# Side-chain replacements in a minibinder against a bacterial ketoacyl synthase domain

Target, a bacterial beta-ketoacyl-[acyl-carrier-protein] synthase III N-terminal domain-containing protein: MSGSKIGIAGTGSYLPERVLSNLDLEKVLNTSDEWIFQRTGVRERRIADPDVNTSDLAREASLLAMGMAGISAKELELIILATITPDTCCPSGANWLEAKLGATKAVSFDVTAACCGFIFGLSVAQQYLKTGVFKNGLVVASEVMSRCQDWTDRENCT

Starting binder, 64 residues: GRSFVAVLLRPDAPPSAEEVVEEFDDRDGRLRHFVLRLRTDPDGELVVRLEEVDAAEAERVRRR

A model of the two together, with the target as the first chain:
Amino acid sequence: MSGSKIGIAGTGSYLPERVLSNLDLEKVLNTSDEWIFQRTGVRERRIADPDVNTSDLAREASLLAMGMAGISAKELELIILATITPDTCCPSGANWLEAKLGATKAVSFDVTAACCGFIFGLSVAQQYLKTGVFKNGLVVASEVMSRCQDWTDRENCT
Amino acid sequence: GRSFVAVLLRPDAPPSAEEVVEEFDDRDGRLRHFVLRLRTDPDGELVVRLEEVDAAEAERVRRR
Repeated sequence: MSGSKIGIAGTGSYLPERVLSNLDLEKVLNTSDEWIFQRTGVRERRIADPDVNTSDLAREASLLAMGMAGISAKELELIILATITPDTCCPSGANWLEAKLGATKAVSFDVTAACCGFIFGLSVAQQYLKTGVFKNGLVVASEVMSRCQDWTDRENCT
Repeated sequence: GRSFVAVLLRPDAPPSAEEVVEEFDDRDGRLRHFVLRLRTDPDGELVVRLEEVDAAEAERVRRR
């Protein structure tokens, strides 16, 4: 019978201003800045990096939490990704995250529950840990509270 | 709004409290700052709270 108390071994977050420093890009190409706005409408389209996916952002946050916890990717046993914008539906965003971390023995899956996904992911992870099925669980969520405002409809998968 | 928050849980970790900064641009293009406050209670349950803060508080939490 498991009755282990659950602890927070690490946390991390990925801060958007490091990736979306538009001022750094604008300093490089002044004339191109205004010209790009005219053609594309907004400058964040280049910052939205077509090569950067949800799992890439999740990986950055995960590495911080793992570093704090002193837990390597090979030690991860459970990965839950709560996001409305996964890289692909199949493989799941968590499968991409698992691969990018090199978490070769982890069980991984997505939770799609709009603004509640993080809380559900934490709850699921806690139950698995309390039963002793897994020795650790990494729960990663996008925009933890910004999605509470998308409550009116299922626009959360855009 | 591309903030991601990660929490790594394990059994036998001592009770603790952690703070994580989350930031996103609202619909008007204003950067909003939040502190996610996580703790375990004596029963081993995870308690999560979110509080909007100003940029100075967000930076103070981030530096901890």

The binder's first strand, Phe4 to Pro11, forms backbone hydrogen bonds with two target strands, Gly7 to Tyr14 and Gly137 to Ala141. Its side chains reach target helices on either side, around Ala61 and Leu122.

All structures and binding effects here are computed, not measured. Each trial makes replacements in the best binder so far, the parent, and is compared with it.

## The face toward the target's Leu122 helix

Trial 1 changes Leu46 to Met in the binder's fourth strand. The leucine packs against target Ile8 and Leu122, and its backbone hydrogen-bonds to Gln126. The variant is predicted to bind about as tightly as the parent, which stays. Methionine keeps only the Leu122 contact, perhaps the one that matters most here.

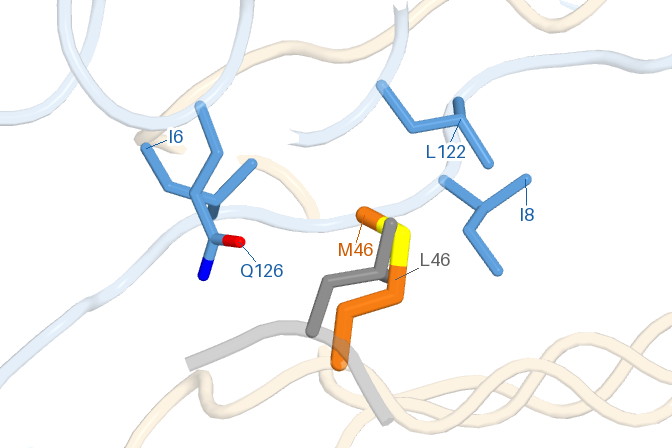
Leu46 to Met near Ile8, Leu122 and Gln126, with the old side chain gray, the new one orange and target residues blue. Throughout, dashed lines are the polar contacts of just the one model drawn; the text follows the consensus of the predictions, so the two can differ.

Trial 2 changes Leu9 to Phe. This first-strand leucine touches target Ile6 and Ile8 and pairs with the Gly137 backbone. The modelled interaction loses strength, and the replacement is dropped. The ring trades Ile6 for Leu122, while binder Phe4 and Val5 lose packing, so the extra bulk may shift the strand in this parent.

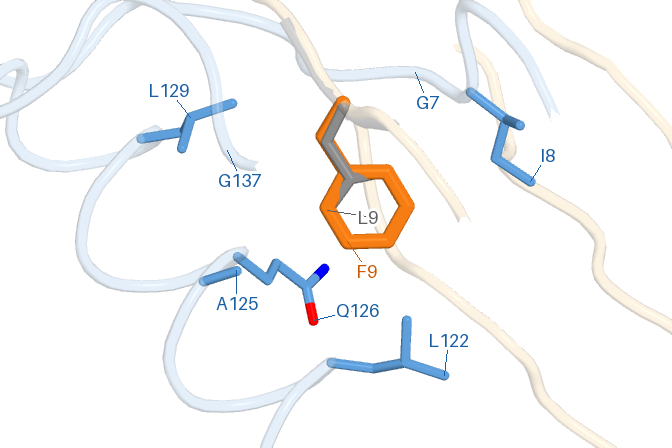
Leu9 to Phe near target Ile8, Leu122 and Gly137.

Trial 3 changes Leu50 to Phe, where the fourth strand rests on target Met145. The predicted hold is unchanged, so leucine stays. Phenylalanine adds target Ile119 and Ser146, but losses at binder Val5 and Pro42 may offset this.

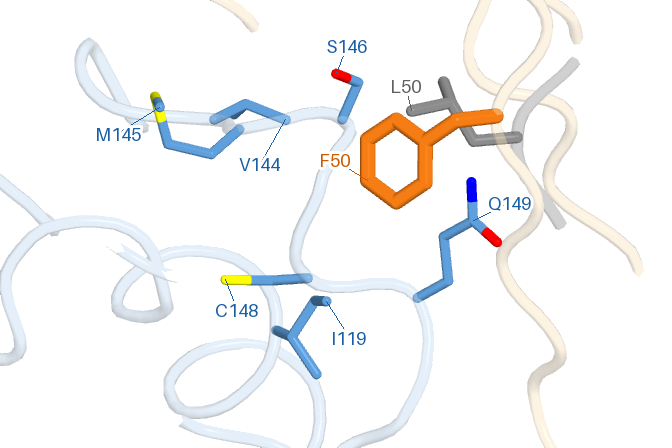
Leu50 to Phe near target Ile119, Met145 and Ser146.

## Along the first strand and the loop after it

Trial 4 changes Ala13 to Leu, in a loop that touches target Gly7. Computed affinity improves, and this variant becomes the parent. Leucine covers both Gly7 and Ala9, whose small size probably leaves room for a larger nonpolar partner. Binder Val48 also gains contact with target Ile119.

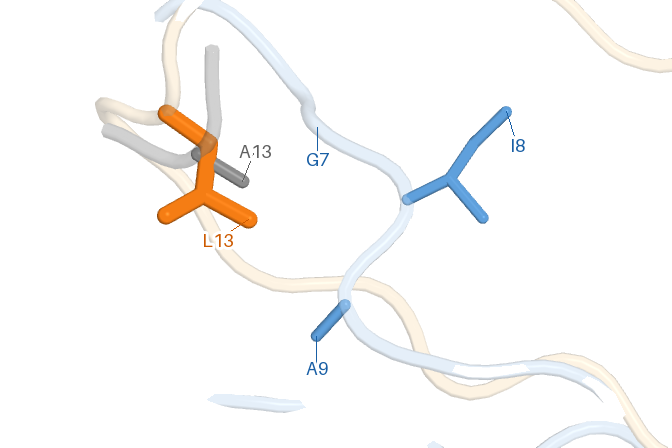
Ala13 to Leu near target Gly7, Ile8 and Ala9.

Trial 5 combines Leu8 to Asp with Leu46 to Ile. Leu8 fills a pocket lined by target Gly10, Ala65, Met66, Ile71, Leu76 and Leu138, while Leu46 touches Ile8, Leu122 and Gln126. Carrying both, the binder is expected to attach far less firmly, and the pair is discarded. No reliable bound arrangement emerges. Burying a charge in that oily pocket is the likely cause, although neither replacement is tested alone.

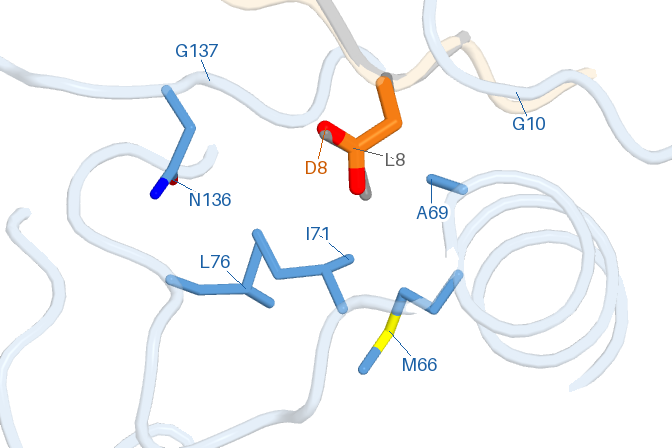
Leu8 to Asp near target Met66, Ile71 and Leu76.

Trial 6 changes Phe4 to Pro. The phenylalanine packs on target Thr54, Leu57, Ala58 and Ser142 and pairs with the Tyr14 backbone. For predicted binding this is inconsequential, and Phe4 stays. Proline keeps the backbone bond and packs on Tyr14, Leu57, Ala61 and Ser142, so a compact ring apparently suffices at the strand's start.

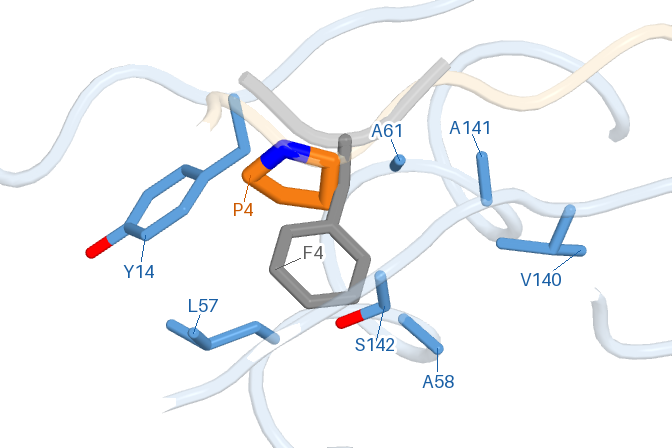
Phe4 to Pro near target Tyr14, Leu57 and Ala61.

## Around the target's Ser142 to Ser146 loop

Trial 7 changes Phe34 to His, at a third-strand position that only grazes target Ser146. The variant is predicted to bind more tightly and becomes the parent. Histidine makes equally slight contact, though binder Arg2 now packs on target Ser142. A more polar ring may suit this edge, but the contacts do not explain the gain.

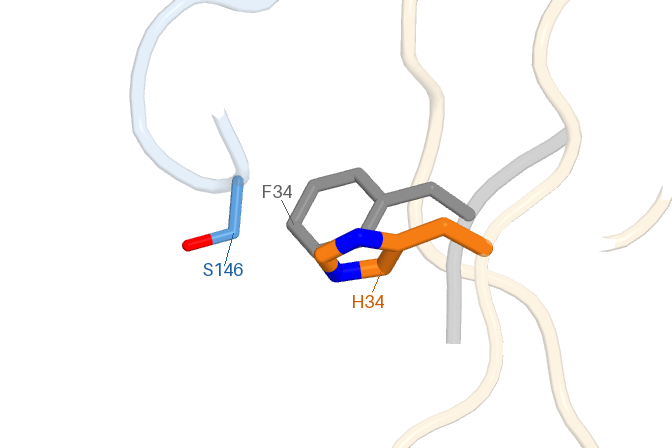
Phe34 to His near target Ser146.

Trial 8 changes Ser3 to Thr. The loop serine lies loosely against target Tyr14, Leu15, Ala141 and Ser142. The computed interaction keeps its strength, and serine is retained. Threonine packs on target Ser13 and Tyr14, evidently too small an addition to matter.

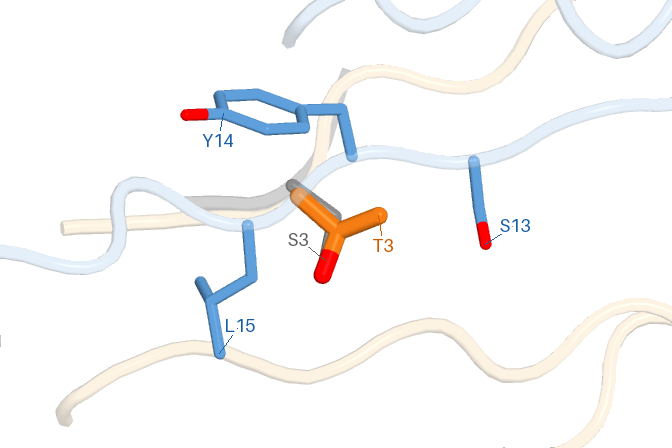
Ser3 to Thr near target Ser13, Tyr14 and Leu15.

## The first strand and its flanks

Trial 9 combines Val5 to Ile with Pro11 to Ala. Val5 pairs with the target's Ala141 backbone and touches Val144, while Pro11 rests on Lys135. The predicted hold tightens, and both enter the parent. Isoleucine additionally reaches target Ser13 and Phe118. Alanine, which has the amide hydrogen that proline lacks, forms a backbone bond with Lys135. Either the fuller packing or the longer pairing could be responsible.

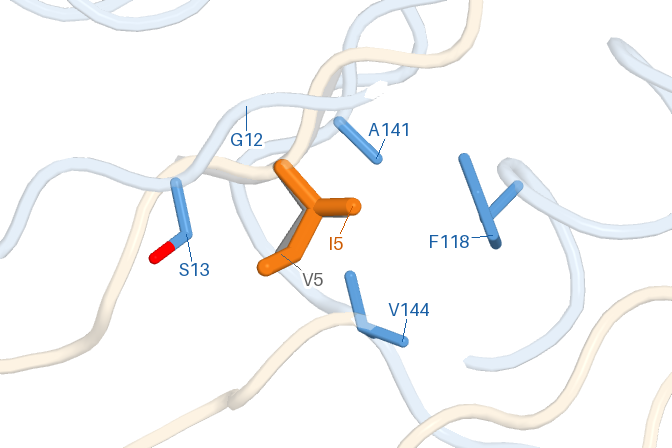
Val5 to Ile near target Ser13, Phe118 and Val144.

Trial 10 changes Leu9 to Met. The leucine now packs on target Ile8 and still pairs with Gly137. Computed affinity does not move, and leucine stays. Methionine keeps the backbone bond and exchanges Ile8 for Ile6, Leu122 and Ala125, while binder Glu45 loses its bond to Gln126. The exchange seems to be an even one.

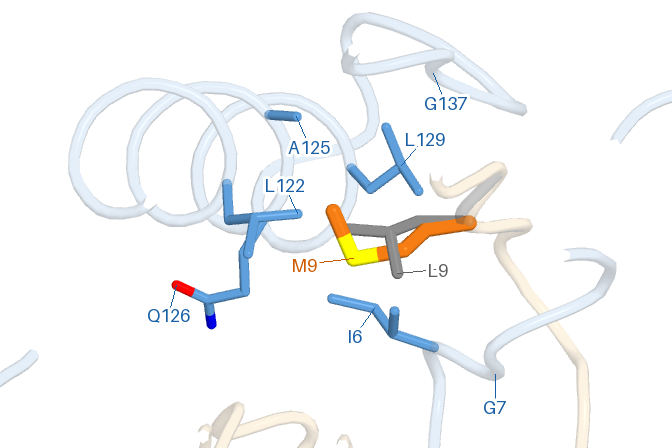
Leu9 to Met near target Ile6, Leu122 and Ala125.

Trial 11 changes Gly1 to Ser. The terminal glycine forms a backbone bond with target Arg46. The binder is expected to attach with equal firmness, so glycine stays. Serine loses that bond and merely brushes Leu15, Pro16 and Arg46, suggesting that this end contributes little.

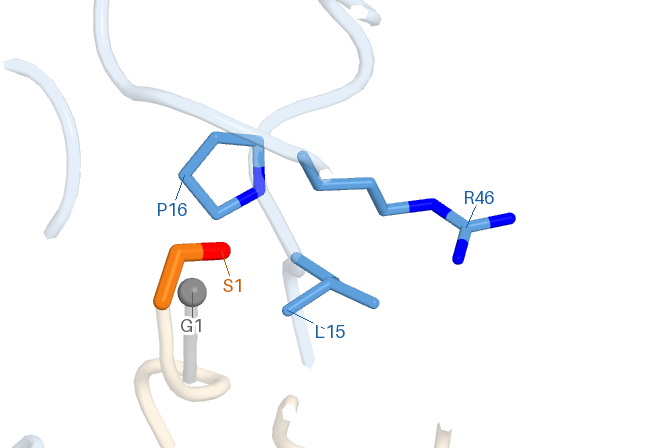
Gly1 to Ser near target Leu15, Pro16 and Arg46.

Trial 12 combines Leu13 to Met with Glu23 to Leu. Leu13 covers target Gly7 and Ala9, and second-strand Glu23 scarcely meets Leu15. For predicted binding the pair is very harmful, and it is discarded. Methionine adds target Ile8, and Leu23 only skims Ser13. Meanwhile binder Glu18 loses target Ile8 and Thr11, and binder Ile5 loses Ser13. The second strand may have shifted, but neither replacement can be singled out.

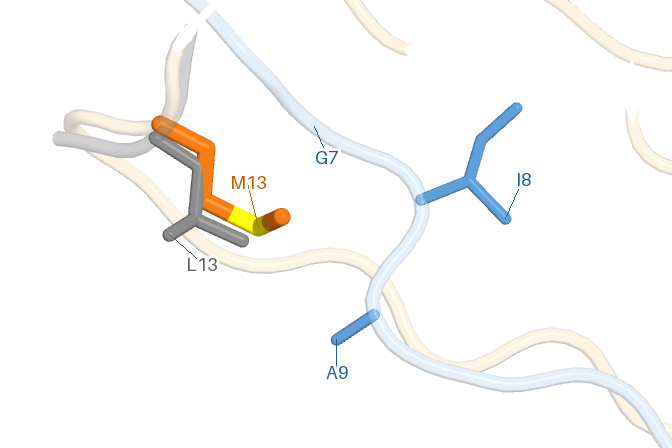
Leu13 to Met near target Gly7, Ile8 and Ala9.

## The fourth strand and the wider interface

Trial 13 combines Leu9 to Phe with Leu50 to Arg. Leu9 packs on target Ile8, and Leu50 now lies only lightly against Val144 and Ser146. The variant is predicted to bind about as tightly as the parent, which stays. Phe9 contacts target Ile6, Ile8, Leu122 and Ala125. Arg50 packs on Val144, forms a salt bridge with Asp153 and hydrogen-bonds to Asn156. Arginine may offset the predicted cost seen in trial 2, or this newer parent may accommodate the ring better.

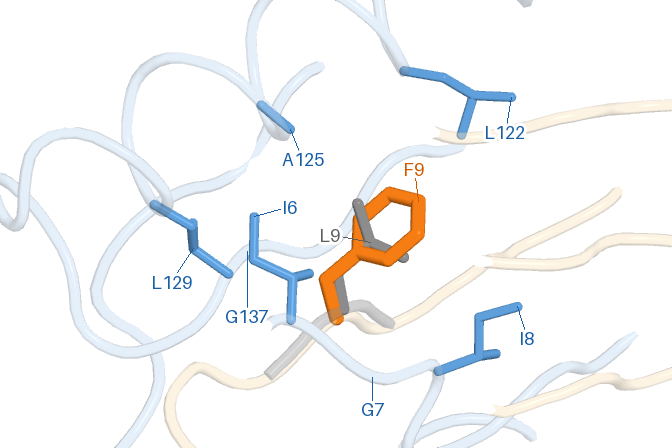
Leu9 to Phe near target Ile6, Ile8, Leu122 and Ala125.

Trial 14 changes Glu45 to His. The glutamate hydrogen-bonds to target Gln126 and forms a salt bridge with Lys130. The modelled interaction holds its strength, and glutamate is kept. Histidine loses both bonds and only grazes Gln126 and Arg154. Water may compete for these polar partners, leaving the bonds little net value.

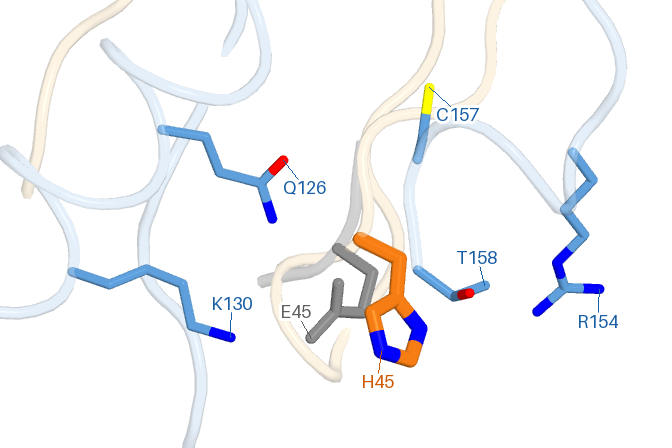
Glu45 to His near target Gln126, Lys130 and Arg154.

Trial 15 changes Arg2 to Asn. The loop arginine hovers near target Tyr14 to Pro16 and Ser142 to Val144. The predicted hold loosens, so arginine stays. Asparagine makes similarly faint contacts, without Val144. Lost attraction to target Glu143 is a possible reason, but the contacts do not establish it.

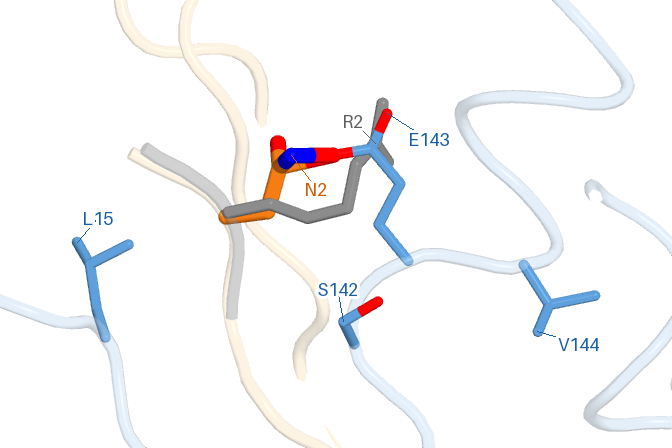
Arg2 to Asn near target Ser142, Glu143 and Val144.

Trial 16 combines Leu8 to Ile with Arg49 to Leu. Leu8 occupies its nonpolar pocket, and Arg49 packs on target Asn156. Computed affinity matches the parent's, and neither is adopted. Isoleucine keeps the backbone bonds and touches Ala65, Met66, Ala69 and Leu138, giving up Gly10, Ile71 and Leu76. Leu49 has no lasting contact, while binder His34 and Leu50 pick up target Gln149. The pocket appears to tolerate another aliphatic shape.

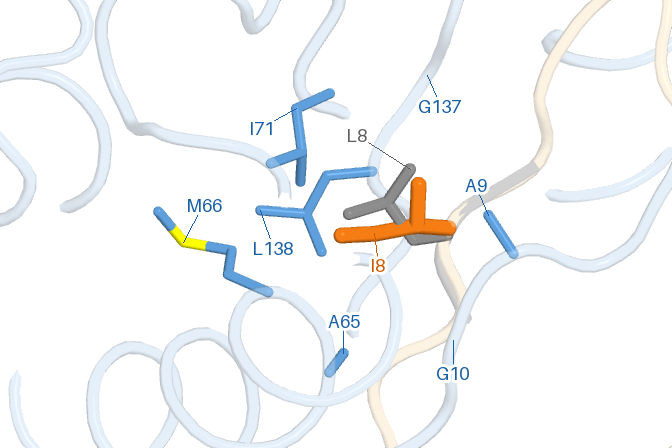
Leu8 to Ile near target Ala65, Met66 and Leu138.

Trial 17 changes Gly44 to Ser. This fourth-strand glycine hydrogen-bonds through its backbone to target Gln126. Carrying serine, the binder is expected to attach less firmly, so glycine stays. Serine keeps that bond and adds others to the target's Ser4 and Ile6 backbone, but binder Ile5 and Leu8 lose packing. A side chain here may nudge the first strand out of its best fit.

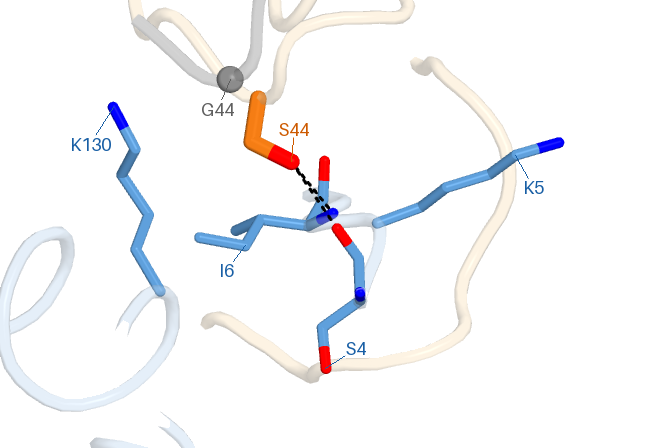
Gly44 to Ser near target Ser4, Lys5 and Ile6.

## The resulting binder and its site

The best design is the trial 9 variant, carrying Val5 to Ile, Pro11 to Ala, Ala13 to Leu and Phe34 to His. It is predicted to bind far better than the starting binder, with a confidently modelled interface.

Final binder: GRSFIAVLLRADLPPSAEEVVEEFDDRDGRLRHHVLRLRTDPDGELVVRLEEVDAAEAERVRRR

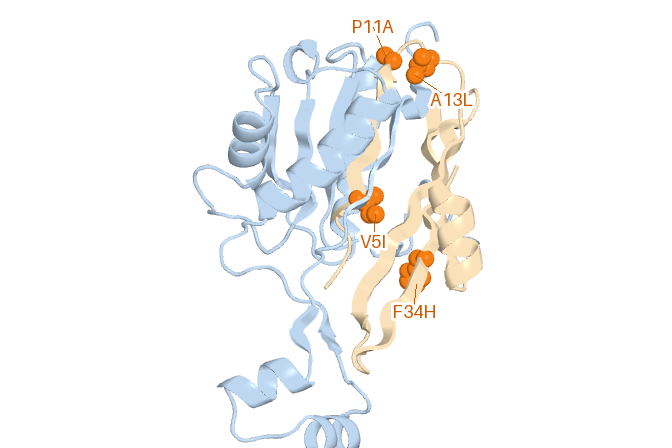
The final complex, with the target pale blue, the binder pale orange and side chains that differ from the start as orange spheres.

The predictions favor a binder strand that pairs with the target's backbone from position 4 through 11 and presents nonpolar side chains on both faces. Binder position 8 suits leucine, or apparently isoleucine, in the pocket around target Met66 and Leu138. Ile5 and Val7 cover target Phe118, and Val7 and Leu46 meet Leu122. Ile5 and Ala11 are favored as a pair, as are Leu13 over target Ala9 and His34 at the rim individually. Position 9 accepts leucine or methionine, whereas phenylalanine brings no predicted gain.

The predictions also favor keeping binder Arg2 and Gly44, and leave latitude at positions 1, 3, 4, 45 and 50. They argue against Met13 together with Leu23 and, by inference, against a charge at position 8. New contacts are best avoided when they come at the expense of the first strand's packing.